# Designing a minibinder for a strand edge of AllS

How do you grip a surface that offers as much backbone as side chain? This site on AllS, an HTH-type transcriptional activator from Pseudomonadota, combines an exposed β-strand, a glycine-rich loop and nearby tryptophans. A binder has to satisfy polar backbone groups while fitting against nonpolar surfaces right beside them.

The target sequence, which may be one domain of the protein, is: MLRLSLEAIELVDAIARHGSFAAAGARLNKVPSTISYAVGKLEEQLDMLLFVRNGPRVTLTAAGEEMLREGRWLLGAASDLESRMRQIATGFESELRLVHDSLIPTQAFIDDIRAFEALRCGTRLRIGCEALTGTWEALREGRADIVIAAGEGPAGGGYQAVMVGSLDFAFCVAPIHPLTRLGRPLHRGDLLEHNAVVVSDSARMLSDRTVGLLAGQHRVAVPTMAAKIACQAAGLGHGFLPRACIEGELARGTLIELQTEEPRAPEAFWLAWKTGAKGKALQWWVKQLNRQLVPALLPRSTWTSS

The starting 71-residue minibinder is: MKIKKEVTVSRKGEGLLSAIKEAYEKATGREITNPSITMLPTDNPNEAIAIIYDEDDEEPEEVAILVHIDL

This is the structural model for those sequences.
């Protein structure tokens, strides 16, 4: 017969995280004497101490540390079991993880999130954002259930993908940039003479070709597409920009499009999820997002060179 | 299921979805405007099967494409 319960592990975990019975009690919505009594009863039932008390502070014994180290894994396993049981009973998974490409602002999904909340299905929603190949890797590695991703999926398969739009690119510089004076399509040597502006990759080693860079290319790395547009409009470098994001800058002449010998092909965007996934929340989101998301959801730049 | 076309890609998958779209267009003689692709593994880890159709078609034609994965 087990003398240790999941509730006991949660209690010890709360105390250890908060450093005192009073703080744990506040977190658990219980008075400190209730916490202290529960700990004492647990220690008596196990015939060992789990905490050392030094005035108002408590710390774990070696047994307590072992209990938490392994107990946190047990809590995770129990949570996974409850999730599977709920999915069997209702069809709705306990959590849905959506990862979208960084070109789409997360706030573009507010109406979709609101519609999902109205289902009252009990599914927790997590939304993440990745740059470049990170979204496909999130799907492949099981960190996402559904993704909105640019480019290419894993070659070995195991997923469905529906196209949700595409982007055209323009190679752009400021009107004062030296490249504007060449009067001919630009070759690799021309590009190497000047800084490229790039959006930083959040998590992955990528080839220079994937991000539009040449080997040996000096770069200014910035965190967002808005920053990349602003830097290029300010004359700080060159690079390919999504045309839909810069129509105003092209019309005003604050960015100038140049021809390159190696243009960037349009990039398709995909809604993707693993084959065989059965959750009702996933199916709802697939239906909700199966529309032309790109370029419609991309932010428009308001940068001026003032 | 009848394989209509074959493509070859590296394990990294560079050009994969473009190659599948192009193979569909060669097999059907039509441009695809709204592709839906199901990528299926096989018992051979160096291949996969792509099932592709155009969601814009009222009566979509599913096309099976064998993907060879090069080392």

Its second strand pairs with the target strand running from Gly158 to Met163, while its first helix meets the target's Glu152, Ala155 and Trp270. Each trial makes one mutation in the baseline, the best design so far. All structures and binding effects described here are predictions, not measurements.

## M39N

What happens when asparagine replaces Met39 in the binder's second strand? M39N is predicted to diminish binding sharply. Methionine rests against the target's Gly157 and Tyr159, and its backbone pairs with Gly158 and Tyr159. The variant has no reliable bound arrangement, perhaps because an amide fits poorly here.

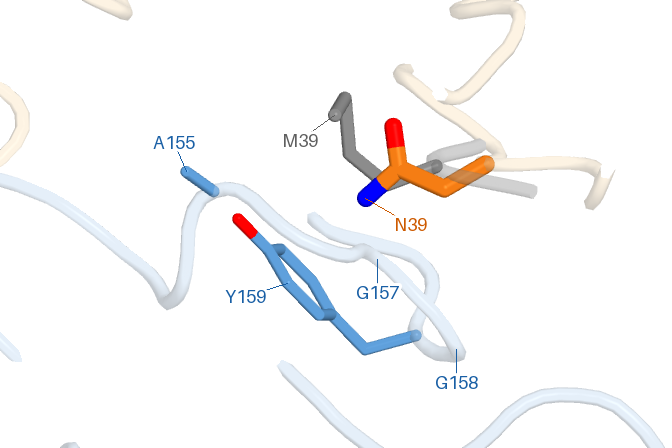
M39N overlaid on the baseline pose near target Gly157 and Tyr159, with the old side chain gray, the new one orange and target residues blue. Throughout, dashed lines are the polar contacts of just the one model drawn; only those that persist from model to model count as bonds in the text.

## A48F

How does phenylalanine fare in the third strand? A48F brings a large predicted loss. The binder's Ala48 sits against target Gly156, and the variant cannot be placed with confidence. A ring probably needs more room than this close approach allows.

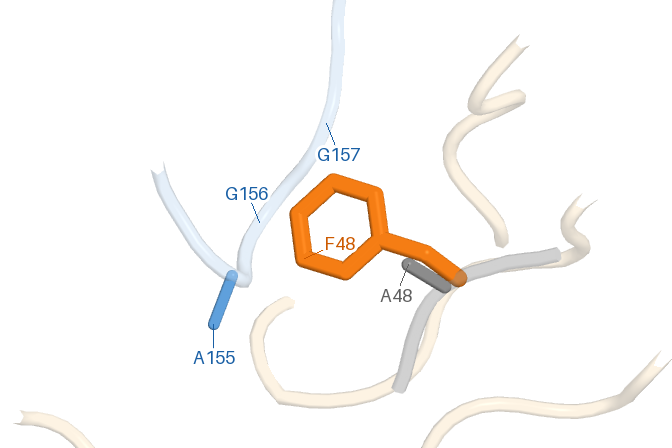
A48F overlaid on the baseline pose beside target Ala155, Gly156 and Gly157.

## R11L

What does trading a loop arginine for leucine do? R11L is predicted to be very harmful. The binder's Arg11 only grazes target Ala155, yet the variant has no convincing pose. The contacts do not explain this.

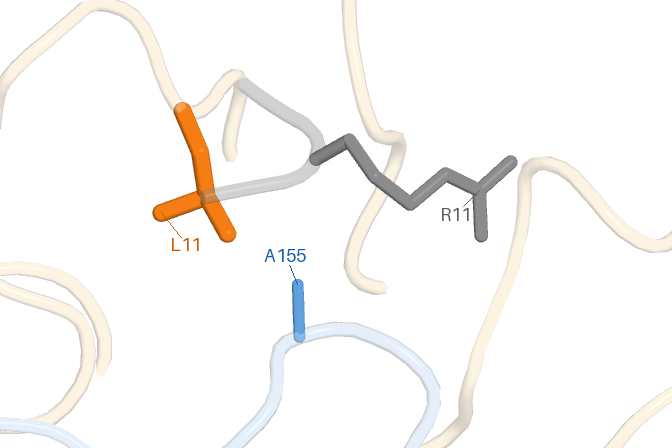
R11L overlaid on the baseline pose near target Ala155.

## S18R

What about arginine in the first helix? S18R is predicted to be neutral, so serine stays. Ser18 brushes target Glu152, whereas arginine brushes target Pro266 and forms no salt bridge.

Nearby changes may cancel out. The binder's Gly15 gains a backbone hydrogen bond to Glu152, its Leu17 trades Glu152 for target Trp136, and its Ala48 leaves target Gly156.

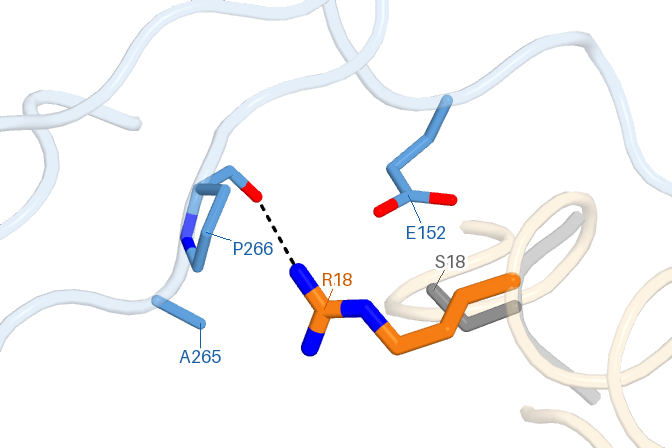
S18R with target Glu152, Ala265 and Pro266.

## G13R

How does arginine do in place of a loop glycine? G13R is predicted to be strongly deleterious. The binder's Gly13 has only faint contact with target Glu152 and Ala155, and the variant finds no dependable pose. The loop may need a backbone shape that glycine adopts most easily.

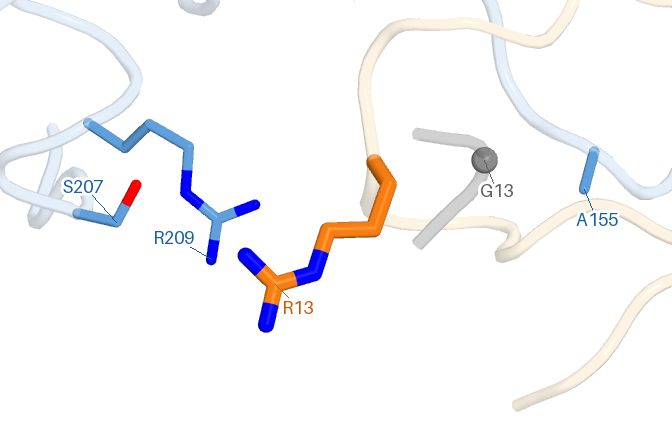
G13R overlaid on the baseline pose with target Ala155, Ser207 and Arg209.

## L16V

What follows from shortening Leu16 in the first helix? L16V is predicted to boost binding and becomes the baseline. Like leucine, valine touches target Ala155 and hydrogen-bonds through its backbone to target Glu152.

The new contacts come from its binder neighbors: Leu17 reaches target Trp136, and Ser18 bonds to Glu152 through both backbone and side chain. A smaller residue may let the helix settle better against that glutamate.

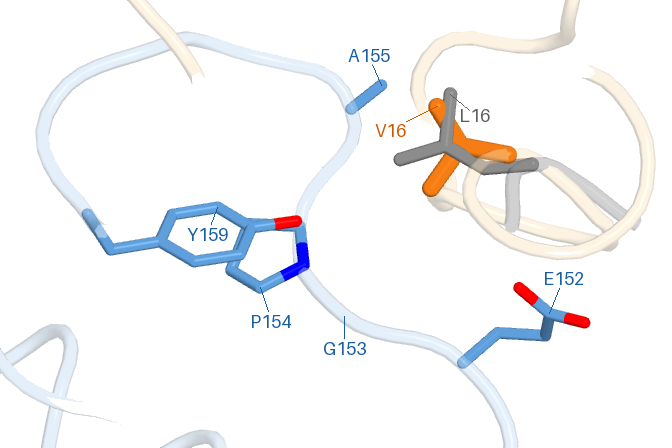
L16V beside target Glu152 through Ala155 and Tyr159.

## P35F

What if the second strand's Pro35 becomes aromatic? P35F gives a large predicted loss. Phenylalanine keeps proline's backbone pairing with target Met163 and its packing against Met163 and Trp270, but the binder's Lys21 loses touch with Trp270. The bigger ring may crowd the helix, or the strand may miss proline's rigidity.

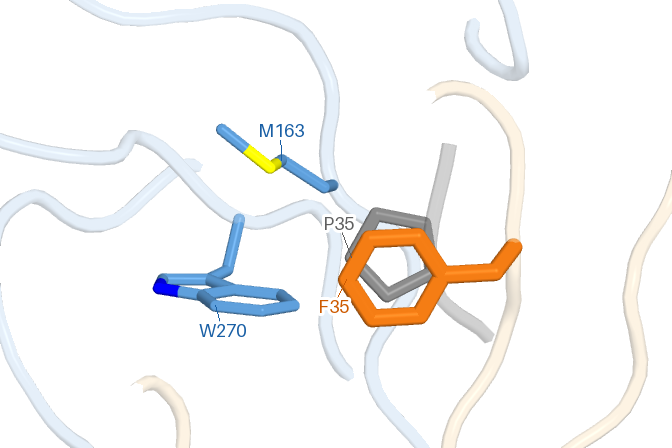
P35F with target Met163 and Trp270.

## M39Q

How does glutamine compare with methionine at position 39? M39Q is predicted to diminish binding greatly. It retains methionine's contacts and adds hydrogen bonds to target Tyr159 and the backbone of target Pro154, while the binder's Pro41 leaves target Gly157. The new bonds may not repay the cost of stripping water from an amide, which would also fit the asparagine result.

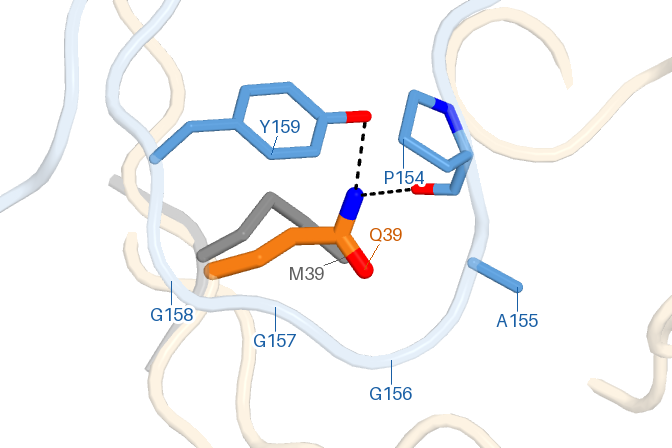
M39Q alongside target Pro154 through Tyr159.

## L17T

What does threonine do at position 17 of the first helix? L17T is predicted to be highly harmful. Leucine lies against the target's Trp136, Trp270 and Glu152, with a backbone hydrogen bond to the glutamate. Threonine yields no trustworthy pose, and is probably too short and polar to cover the tryptophans.

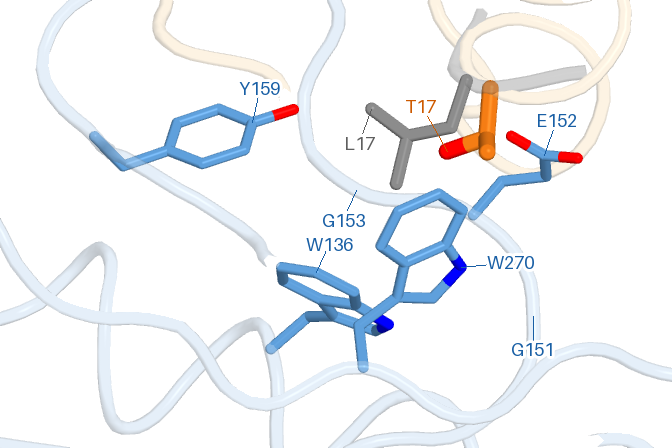
L17T overlaid on the baseline pose near target Trp136, Glu152 and Trp270.

## N34R

What happens with arginine in the loop before the second strand? N34R is predicted to be beneficial and joins L16V in the baseline. Asparagine only skims the target's Val162, Met163 and Gln292. Arginine lies against Met163, Asn290 and Arg291, hydrogen-bonding to Asn290 and the Met163 backbone. Its length and donor-rich tip appear to extend the interface past the end of the paired strands.

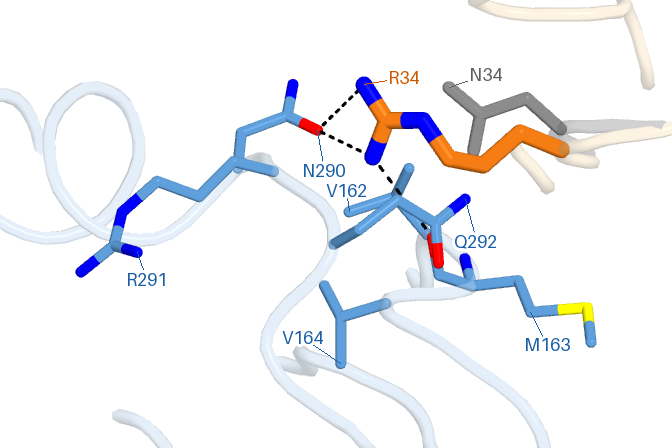
N34R with target Met163, Asn290, Arg291 and their neighbors.

## I69T

How does the design respond to threonine in its fourth strand? I69T is predicted to be harmless, though it is not kept. The binder's Ile69 rests on target Ala155, which threonine scarcely reaches. That small nonpolar contact seems to contribute little.

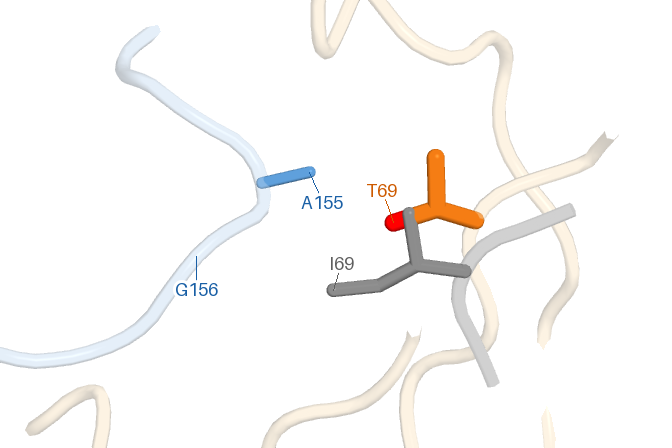
I69T near target Ala155 and Gly156.

## E55A

What comes of trimming the loop residue Glu55 to alanine? E55A leaves predicted binding about the same, and glutamate stays. The hydrogen bond to target Asn290 disappears and contact with target Val162 fades, while the binder's Arg34 picks up target Gln292. Arg34 may hold this region well enough alone.

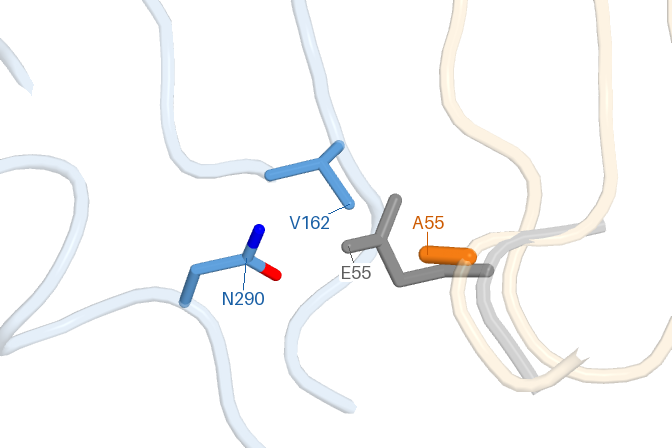
E55A with target Val162 and Asn290.

## L17K

And lysine at helix position 17? L17K produces a steep predicted loss. Where leucine meets the target's Trp136, Trp270 and Glu152, lysine gives no reliable pose. Despite the nearby glutamate, this result and the threonine one suggest a need for a nonpolar side chain.

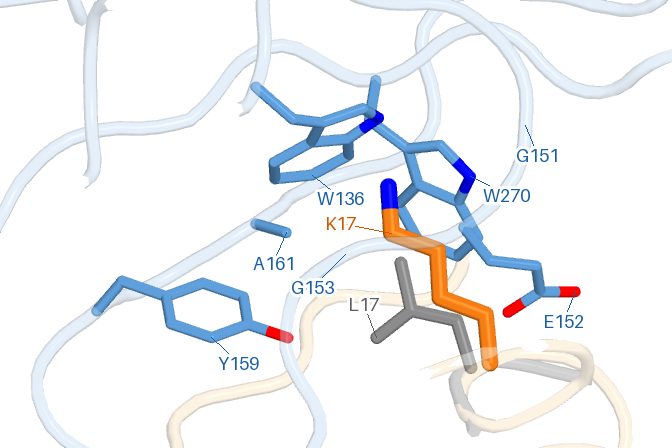
L17K overlaid on the baseline pose near target Trp136, Glu152 and Trp270.

## R34E

What does reversing the charge at loop position 34 do? R34E is predicted to be deleterious, so arginine stays. Glutamate gives up the contacts with target Met163, Asn290 and Arg291 and merely grazes Gln292. The binder's Ser36 and Glu55 also lose their packing against target Val162. Glutamate is shorter and cannot donate arginine's hydrogen bonds, which likely accounts for the loss.

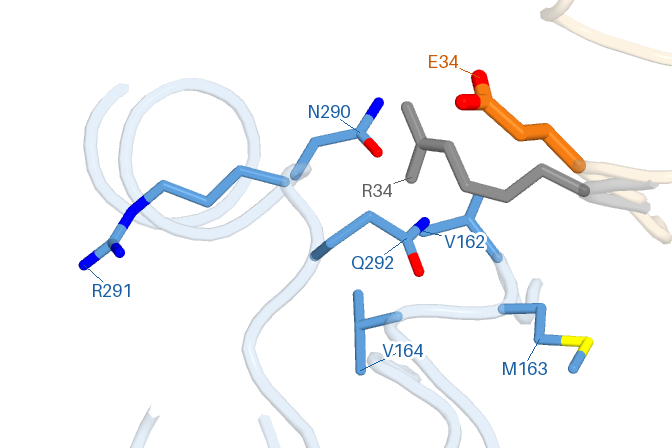
R34E with target Val162, Met163, Asn290 and Gln292.

## M39S

How does serine fare at strand position 39? M39S is predicted to be neutral and is not carried forward. Backbone pairing with target Gly158 and Tyr159 survives, as does contact with Gly157. Packing against Tyr159 goes, and the binder's Pro41 leaves Gly157.

Methionine's bulk therefore looks dispensable, and polarity alone cannot explain the amide results. Serine may be small enough to avoid an awkward burial, although it is tested on a later baseline.

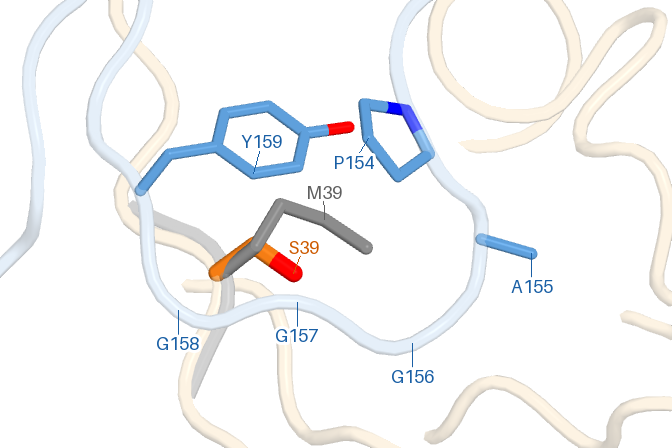
M39S alongside target Pro154 through Tyr159.

## L40S

What about serine one place along the strand? L40S has little predicted effect, and leucine remains. Leu40 hardly reaches target Gly157 and Gly158, and serine just brushes Gly158. The binder's Pro41 loses Gly157 while its Glu55 gains packing against target Asn290. Side chain 40 appears peripheral.

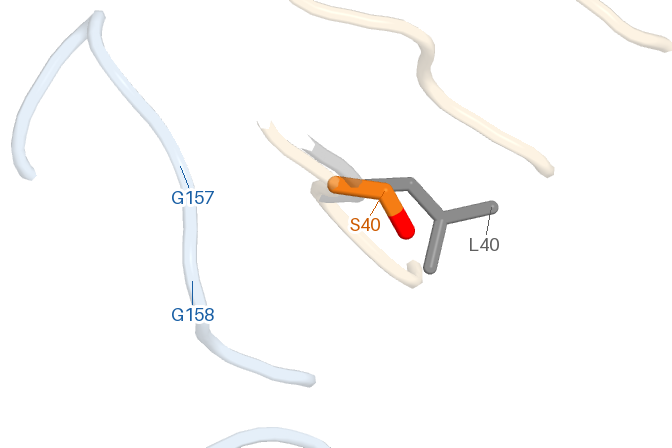
L40S near target Gly157 and Gly158.

## V16A

What if helix position 16 shrinks further? V16A is predicted to be neutral, leaving valine in place. Alanine preserves both the backbone hydrogen bond to target Glu152 and the contact with target Ala155, so a methyl group seems sufficient.

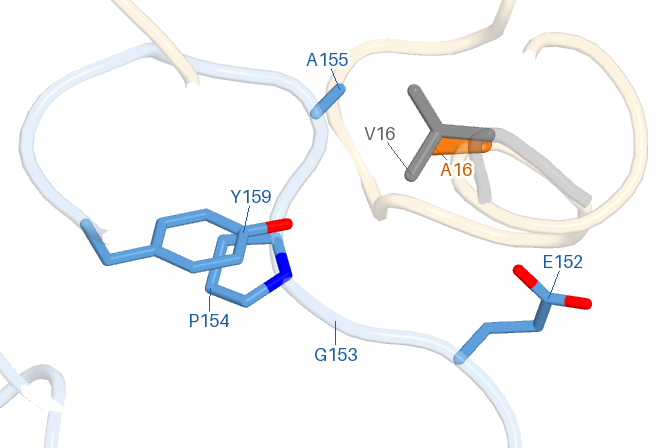
V16A beside target Glu152 through Ala155 and Tyr159.

## The design with L16V and N34R

The best design carries L16V and N34R, with a large predicted gain over the start and a confidently modelled interface.

Its sequence is: MKIKKEVTVSRKGEGVLSAIKEAYEKATGREITRPSITMLPTDNPNEAIAIIYDEDDEEPEEVAILVHIDL

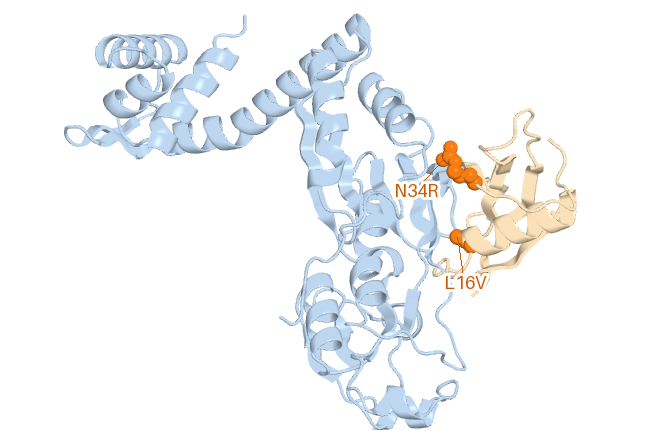
The final complex, with the target pale blue, the binder pale orange and the side chains changed by L16V and N34R as orange spheres.

## What this target wants

The predictions favor a binder strand whose backbone, at positions 35, 37 and 39, pairs with the target's Met163, Ala161, Tyr159 and Gly158. Proline suits position 35, and either methionine or serine suits 39.

In the helix, they favor a small nonpolar residue at 16 and leucine at 17 against target Trp136 and Trp270, with the backbone of positions 16 to 18 bonded to target Glu152. At 34, they favor arginine, a long hydrogen-bond donor that reaches target Met163 and Asn290. Binder positions 18, 40, 55 and 69 each tolerate the one substitution tried.

The predictions argue against amides at 39, polar or charged residues at 17, bulky rings at 35 or 48, and the loop mutations R11L and G13R.